# A nanobody against a bacterial stress responsive A/B barrel domain protein

The starting design is a nanobody (VHH) modelled against a helical face of a bacterial stress responsive A/B barrel domain protein. No lab measurement is involved: every structure and every effect described here is a computed prediction.

Target: MLKHIVMWRYKDGAEGKSPLEHAQWMKQNLEALVGVVPEILDLEYGIDQMSTPASYHGVLTVVVADAEALKRYANHPEHLKIVDYASRVTESRVVVDYTL

Starting design: QVQLVETGGGLVQPGGSLRLSCAASGFTIGNSYMGWARQVPGKGLEWVSYIYLFDVTEYQDSVKGRFTISRDNAKSTVYLQMNSLKPEDTAVYYCATRKYDFETDEAVESWGQGTQVTVSS

The two are predicted to dock like this:
């Protein structure tokens, strides 16, 4: 199995929202993909509670079967709507993908 | 390089039918998010329909039951069968694809040149 971990830092004031509001939107919409995107074997979105200089605002952990399943997840129409939102409001994004 | 070429537009009477075709090259269409959008005169661009993996389809409410999107992967072609056409369906119809770009973390769109559909008596 492949674990896909993504962290975002959001632009303050983008689309009239705080970084916390962006993280909340991302959490709600990413979690809604469970049961809609069949490639998702497990999904968790966490919002940062510590707010240190090194902190990002939110983290996605998702498990898929393999790299081909990750590509299908990434290209799923409902996921692309979330990618559209994130592309407008994200200051920084980092990603790690590893096998279990 | 992704290229999309639409054909099959034209003039048709209300209640008539047209079949639009979108010939695609430069990528594998079977794994792609493919769709149709239209530019209605005096209005903005709006999505009409799309098709995804395992022939999962979605339609704008105003065309449900009248339009059918399909694809032929062997011919690299996506179709839009438009039945029971109404004057409000008059638009330039564009074929489009959206793909996740792992390098930029963005959805990348490619568009055709468009084909005119005119529904008038």
């Amino acid at each position: 199995m492949l674990k896909h971990i993504v962290m975002w830092r959001y632009k303050d004031g983008a689309e009239g929202k705080s970084p916390l509001e962006h993280a909340q939107w991302m959490k709600q919409n990413l979690e809604a993909l469970v049961g809609v995107v069949p490639e998702i074997l497990d999904l968790e979105y966490g919002i940062d509670q510590m707010s240190t200089p090194a902190s990002y605002h939110g983290v996605l952990t998702v498990v898929v079967a393999d790299a081909e399943a990750l590509k299908r997840y990434a290209n799923h129409p409902e996921h692309l709507k979330i990618v559209d939102y994130a592309s407008r409001v994200t200051e920084s994004r980092v990603v790690v993908d590893y096998t279990l | 390089q992704v290229q999309l070429v639409e054909t099959g537009g034209g003039l048709v009477q209300p209640g008539g039918s047209l079949r639009l075709s979108c010939a695609a090259s430069g990528f594998t269409i079977g794994n792609s998010y493919m769709g149709w959008a239209r530019q209605v005169p005096g209005k903005g661009l709006e999505w009409v329909s799309y098709i995804y993996l395992f022939d999962v389809t979605e339609y704008q409410d105003s065309v449900k039951g009248r339009f059918t999107i399909s694809r032929d992967n062997a011919k690299s072609t996506v179709y839009l069968q438009m039945n029971s056409l109404k004057p409000e369906d008059t638009a330039v119809y564009y074929c489009a694809t959206r793909k996740y770009d792992f390098e930029t973390d963005e959805a990348v769109e490619s568009w055709g040149q468009g084909t005119q559909v005119t529904v008038s008596s």

Numbering runs sequentially along each chain, not by an antibody scheme. The binder's Tyr33 (CDR1), Tyr50 and Tyr52 (CDR2) gather around target Pro77, and its Leu53 rests on target Arg72. In CDR3, Tyr100 and Phe102 lie against target Ala74 and its neighbours, while Arg98 and Asp105 form salt bridges with target Asp84 and Arg93 respectively.

Each design is built on the running best, initially the starting design, and its changes carry forward only if it takes that place.

## CDR3 and the contacts around target Pro77

If Y100M+E106H+A107Y were made, binding would probably be compromised. In CDR3, Tyr100 packs on target Ala74, His79, Leu80 and Val83 and hydrogen-bonds to Arg93, whereas Glu106 and Ala107 only graze the target. The variant has no reliable pose, and the three effects cannot be separated.

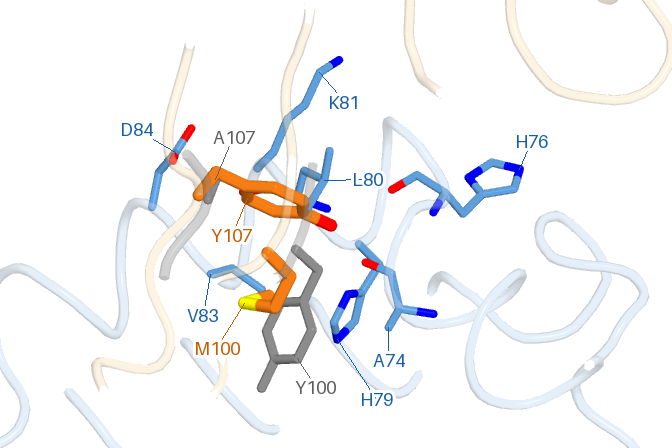
Y100M and A107Y overlaid on the earlier pose near target Ala74, Leu80, Val83 and Asp84, with old side chains gray, new ones orange and target residues blue. In every panel, a dashed line is a polar contact in that particular model; the text follows the consensus of the predictions, so the two can differ.

Y100M alone is probably looser than the running best. This single change is enough to leave the pose uncertain. Methionine is hydrophobic but flexible, and plausibly cannot replace a flat ring against the target's helical surface.

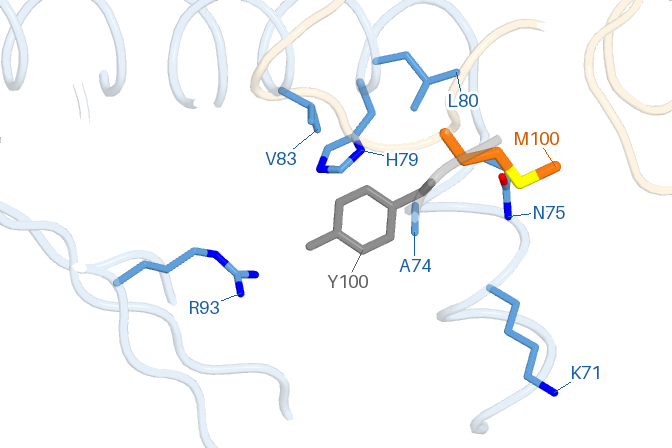
Y100M overlaid on the earlier pose, with target Ala74, His79, Leu80, Val83 and Arg93.

According to the prediction, the Y52T+R98G+A107V variant binds worse than the running best. It removes the binder's Tyr52, which packs on target Asn75, His76 and Pro77 and hydrogen-bonds to the backbone of Arg72 and His76, along with the Arg98 salt bridge. Either loss could matter, as could valine at the peripheral position 107; no dependable pose emerges.

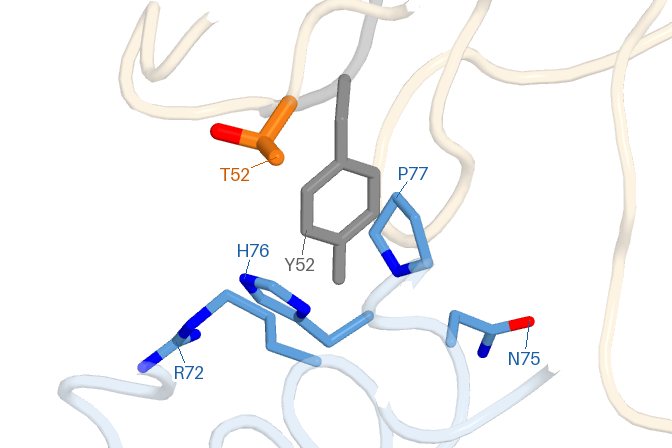
Y52T beside target Arg72, Asn75, His76 and Pro77.

The predicted affinity with F102I trails that of the running best. The binder's Phe102 covers target Leu70, Lys71 and Ala74, and with isoleucine the placement becomes uncertain. A shorter, branched side chain probably cannot span that patch as the ring does.

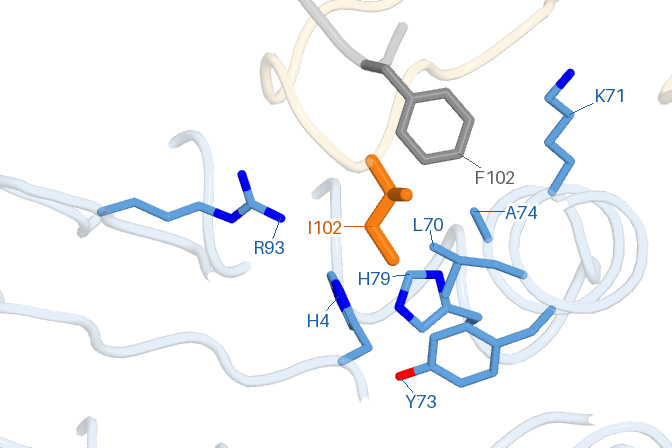
F102I among target residues including Leu70, Lys71 and Ala74.

## CDR2 and CDR3 around target Arg72 and Asn75

G30E+L53M+F54Y, compared with the running best, produces tighter predicted binding and is carried forward. In CDR2, Met53 keeps leucine's contact with target Arg72 and adds His76. Phe54 has no steady contact, but Tyr54 packs on target Pro38 and hydrogen-bonds to Glu39 and Arg72, a natural role for its hydroxyl.

In CDR1, position 30 has no lasting contact before or after, though Asn31 now meets target Arg72. This design alone cannot divide the credit.

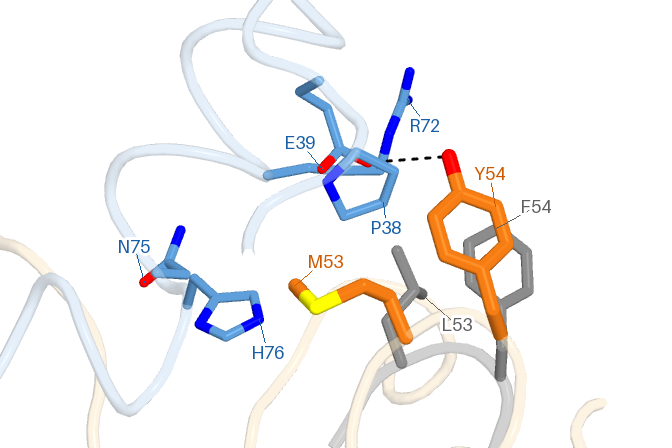
L53M and F54Y with target Pro38, Glu39, Arg72 and His76.

Binding after K99P+Y100I is predicted to be weaker. The binder's Lys99 only brushes target Asn75, but proline constrains the backbone next to position 100, whose own backbone hydrogen-bonds to Asn75. Isoleucine also removes the ring there. Either could explain the lack of a settled pose.

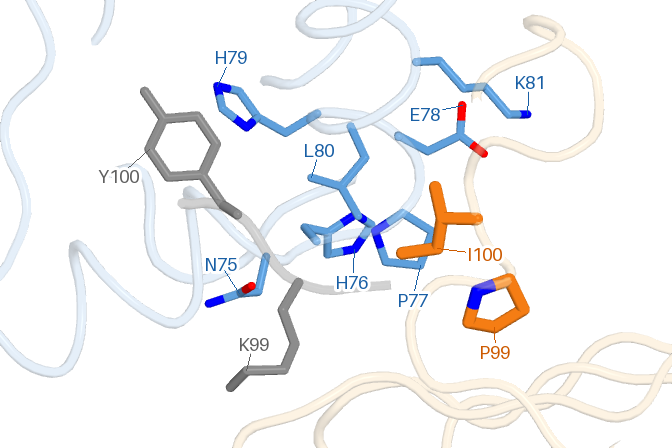
K99P and Y100I overlaid on the earlier pose, near target Asn75, His79 and Leu80.

If M53Y were made, binding would probably be severely compromised. The binder's Met53 fits against target Arg72 and His76, and the tyrosine variant has no trustworthy pose. A broad, rigid ring may be too bulky for this space.

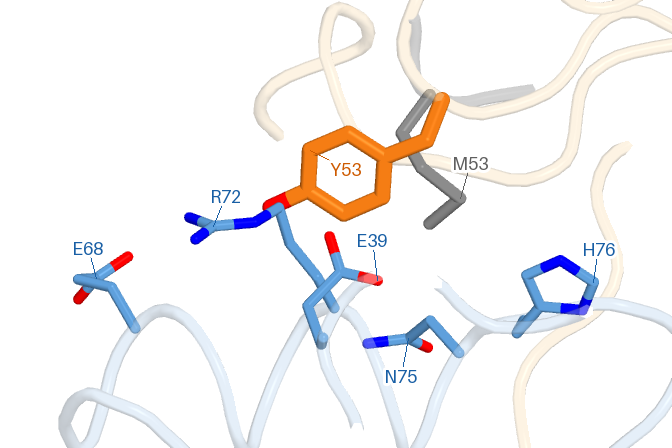
M53Y overlaid on the earlier pose, near target Arg72, Asn75 and His76.

K99M is probably tighter than the running best, and is kept. Methionine packs on target Asn75, which lysine hardly reaches. The binder's CDR1 also engages: Ser32 packs on Asn75, and Asn31 hydrogen-bonds to target Arg72 and, through backbone, to Asn75. An uncharged chain of similar length may let both loops settle around this residue.

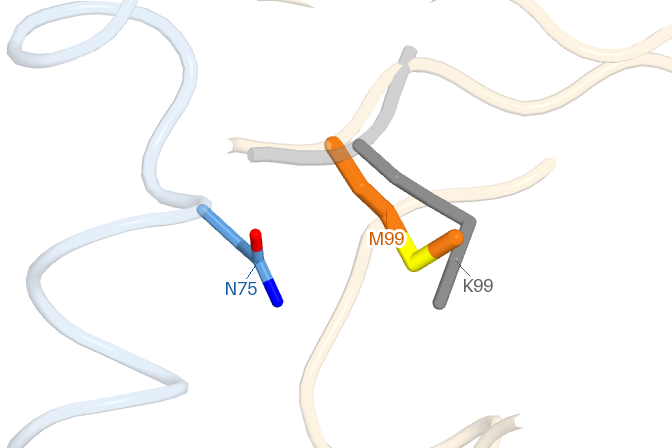
K99M beside target Asn75.

## The target's Arg93 and Leu80 region

According to the prediction, the D105V variant binds far worse than the running best. The binder's Asp105 packs on and forms a salt bridge with Arg93, on a target strand. Valine cannot pair with that charge and no convincing pose remains, suggesting that the bridge anchors CDR3.

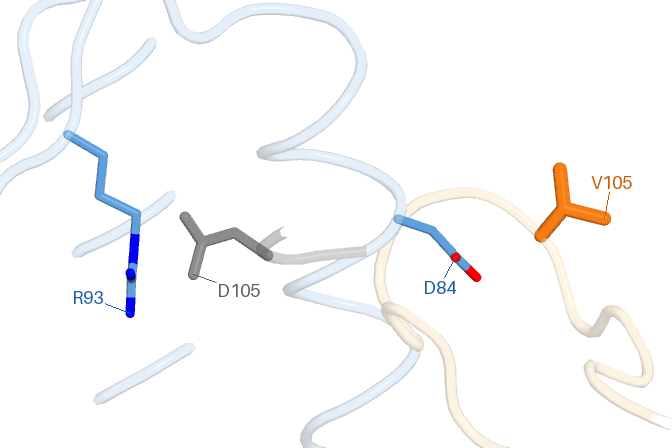
D105V overlaid on the earlier pose, with target Asp84 and Arg93.

The predicted affinity with D55G+Y100F exceeds that of the running best, so both changes stay. The binder's Phe100 keeps the packing on target Ala74 and Val83 and the backbone hydrogen bond to Asn75, giving up the hydrogen bond to Arg93. The ring therefore seems to matter more than the hydroxyl.

Position 55 in CDR2 makes no steady contact either way, although glycine could relax the loop. Binder Met53 gains target Asn75, and Asn31 gains Lys71. Neither change is isolated.

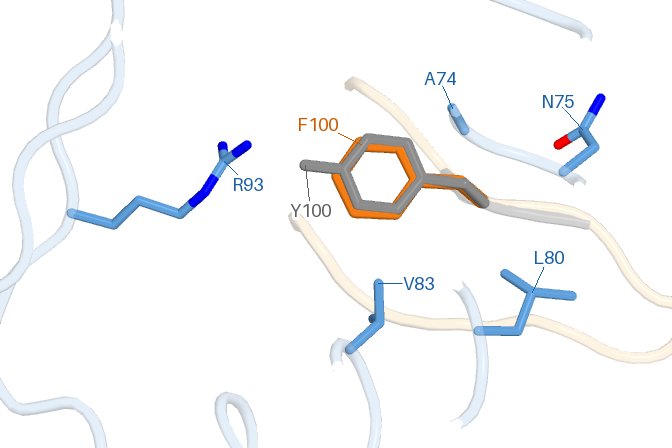
Y100F with target Ala74, Asn75, Val83 and Arg93.

Y33V, compared with the running best, produces tighter predicted binding and is carried forward. In CDR1, Tyr33 packs on target Pro77 and Leu80, while valine keeps only Pro77. The contacts do not explain the gain, though a compact side chain may relieve crowding.

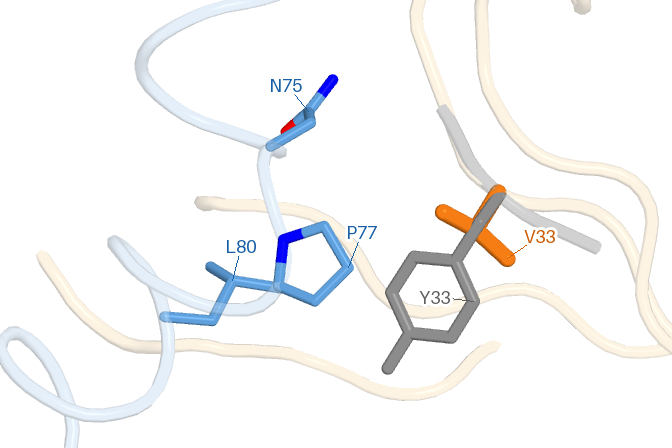
Y33V with target Asn75, Pro77 and Leu80.

Binding after M53I+F100Y is predicted to be much weaker. The binder's Ile53 retains target His76 but loses Arg72 and Asn75. Tyr100 regains its hydrogen bond to target Arg93, and Phe102 picks up Leu70.

Meanwhile, binder Asn31 loses its hydrogen bond to target Arg72, Ser32 leaves Asn75, and Arg98 stops packing on Leu80. Branching at position 53 may disturb the fit, but the tyrosine could share the blame.

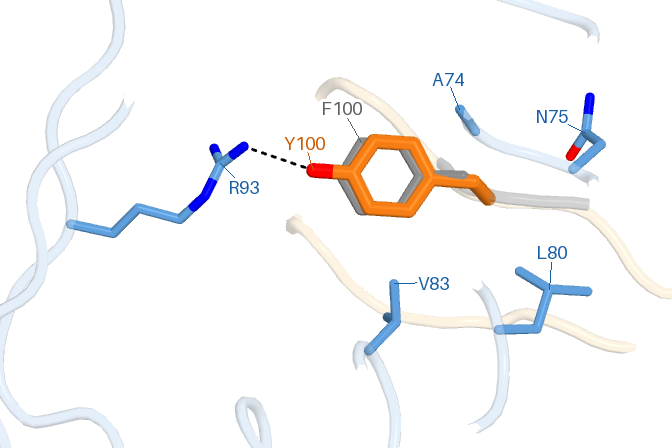
F100Y with target Ala74, Asn75, Val83 and Arg93.

If R98L were made, binding would probably be compromised. Leucine preserves the binder's packing on target Leu80 but cannot form the salt bridge to Asp84. Arginine appears to suit this spot because it offers both a hydrocarbon stem and a charged tip.

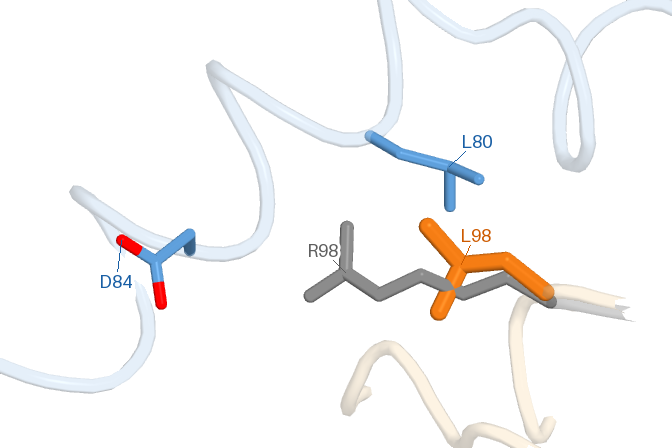
R98L with target Leu80 and Asp84.

## The CDR loops along target Glu68 to Pro77

M53L is probably looser than the running best. Leucine touches only target Arg72, giving up Asn75 and His76, and binder Asn31 loses its packing on target Lys71. This isolates a benefit of methionine, whose slender, flexible chain plausibly reaches where branched or aromatic ones fit poorly.

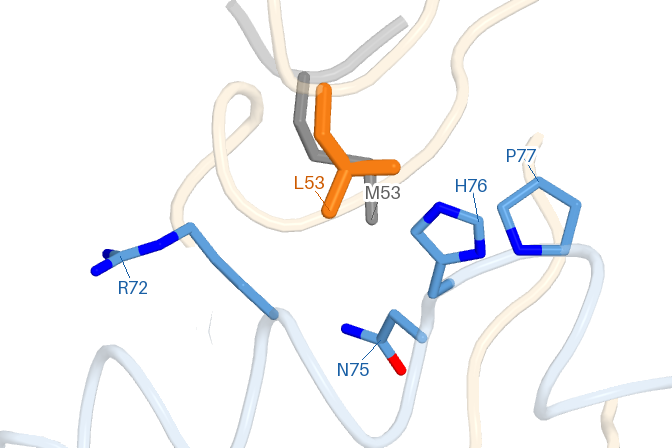
M53L with target Arg72, Asn75 and His76.

According to the prediction, the S32E+Y52F variant binds far worse than the running best. The binder's Glu32 still packs on target Asn75, and Phe52 on Pro77, which by now is also Tyr52's only steady contact. Binder Met99, however, loses Asn75. A larger, charged residue at 32 may crowd it out, though the missing hydroxyl at 52 could also matter.

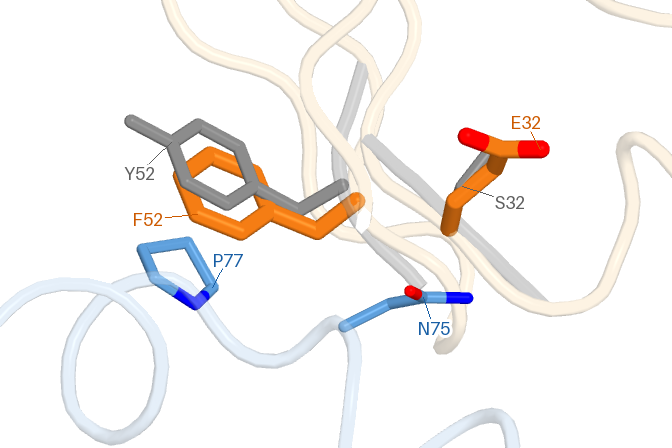
S32E and Y52F with target Asn75 and Pro77.

The predicted affinity with Y54G+M99F+F100N falls far below that of the running best. Glycine removes the binder's side chain on target Pro38 and Glu39, phenylalanine adds bulk at Asn75, and polar asparagine replaces the ring on Ala74 and Val83. No reliable pose results, and any of the three could contribute.

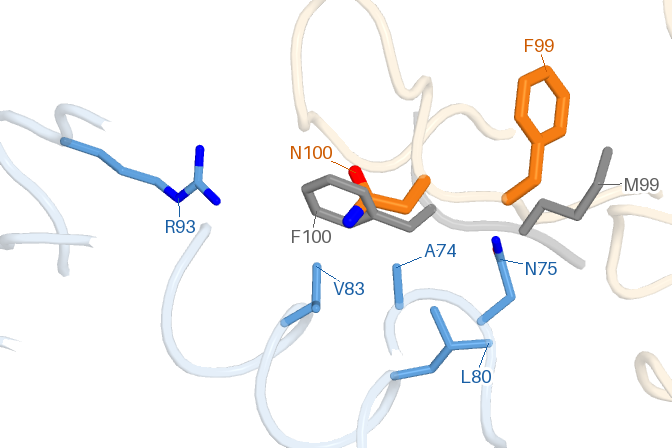
M99F and F100N with target Ala74, Asn75, Leu80 and Val83.

T28P+N31Y+A107P, compared with the running best, produces much looser predicted binding. The binder's Asn31 hydrogen-bonds to target Glu68, Arg72 and Asn75, a network that bulky tyrosine may disrupt. Thr28 and Ala107 only skim the target, but prolines could reshape CDR1 and CDR3. With the pose uncertain, the cause stays unresolved.

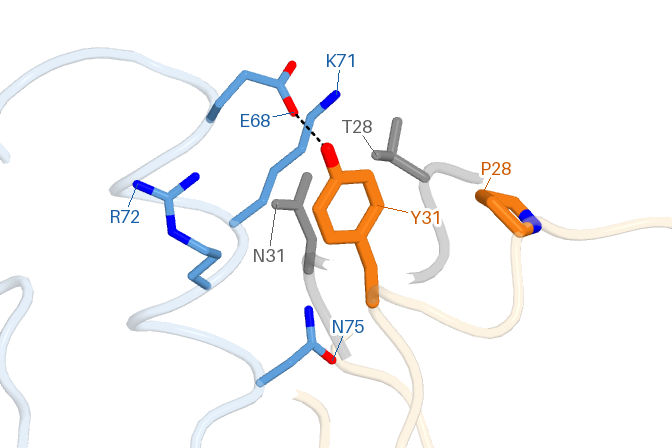
T28P and N31Y with target Glu68, Lys71, Arg72 and Asn75.

## The resulting interface

The best design overall carries G30E+Y33V+L53M+F54Y+D55G+K99M+Y100F. It has a confidently modelled interface and is predicted to bind far better than the starting design.

Final design: QVQLVETGGGLVQPGGSLRLSCAASGFTIENSVMGWARQVPGKGLEWVSYIYMYGVTEYQDSVKGRFTISRDNAKSTVYLQMNSLKPEDTAVYYCATRMFDFETDEAVESWGQGTQVTVSS

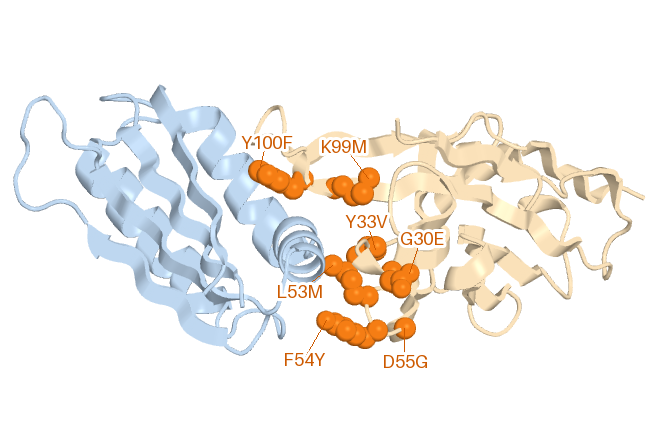
The whole final complex, target pale blue and binder pale orange, with side chains that differ from the start as orange spheres.

The predictions favor a binder that surrounds target Asn75, using flexible methionines at 53 and 99 and aromatic rings at 100 and 102 over the neighbouring Ala74, Val83 and Lys71. They also favor two salt bridges, from binder Arg98 to target Asp84 and from binder Asp105 to target Arg93, and a compact valine at 33 against target Pro77.

With less certainty, since they change only in combination, the predictions support keeping the binder's small polar Asn31 and Ser32, Tyr52 on target Pro77, and Tyr54 reaching target Glu39. They argue against replacing either CDR3 ring with a non-aromatic side chain, putting branched or aromatic residues at 53, or trading either salt bridge for a hydrophobic residue.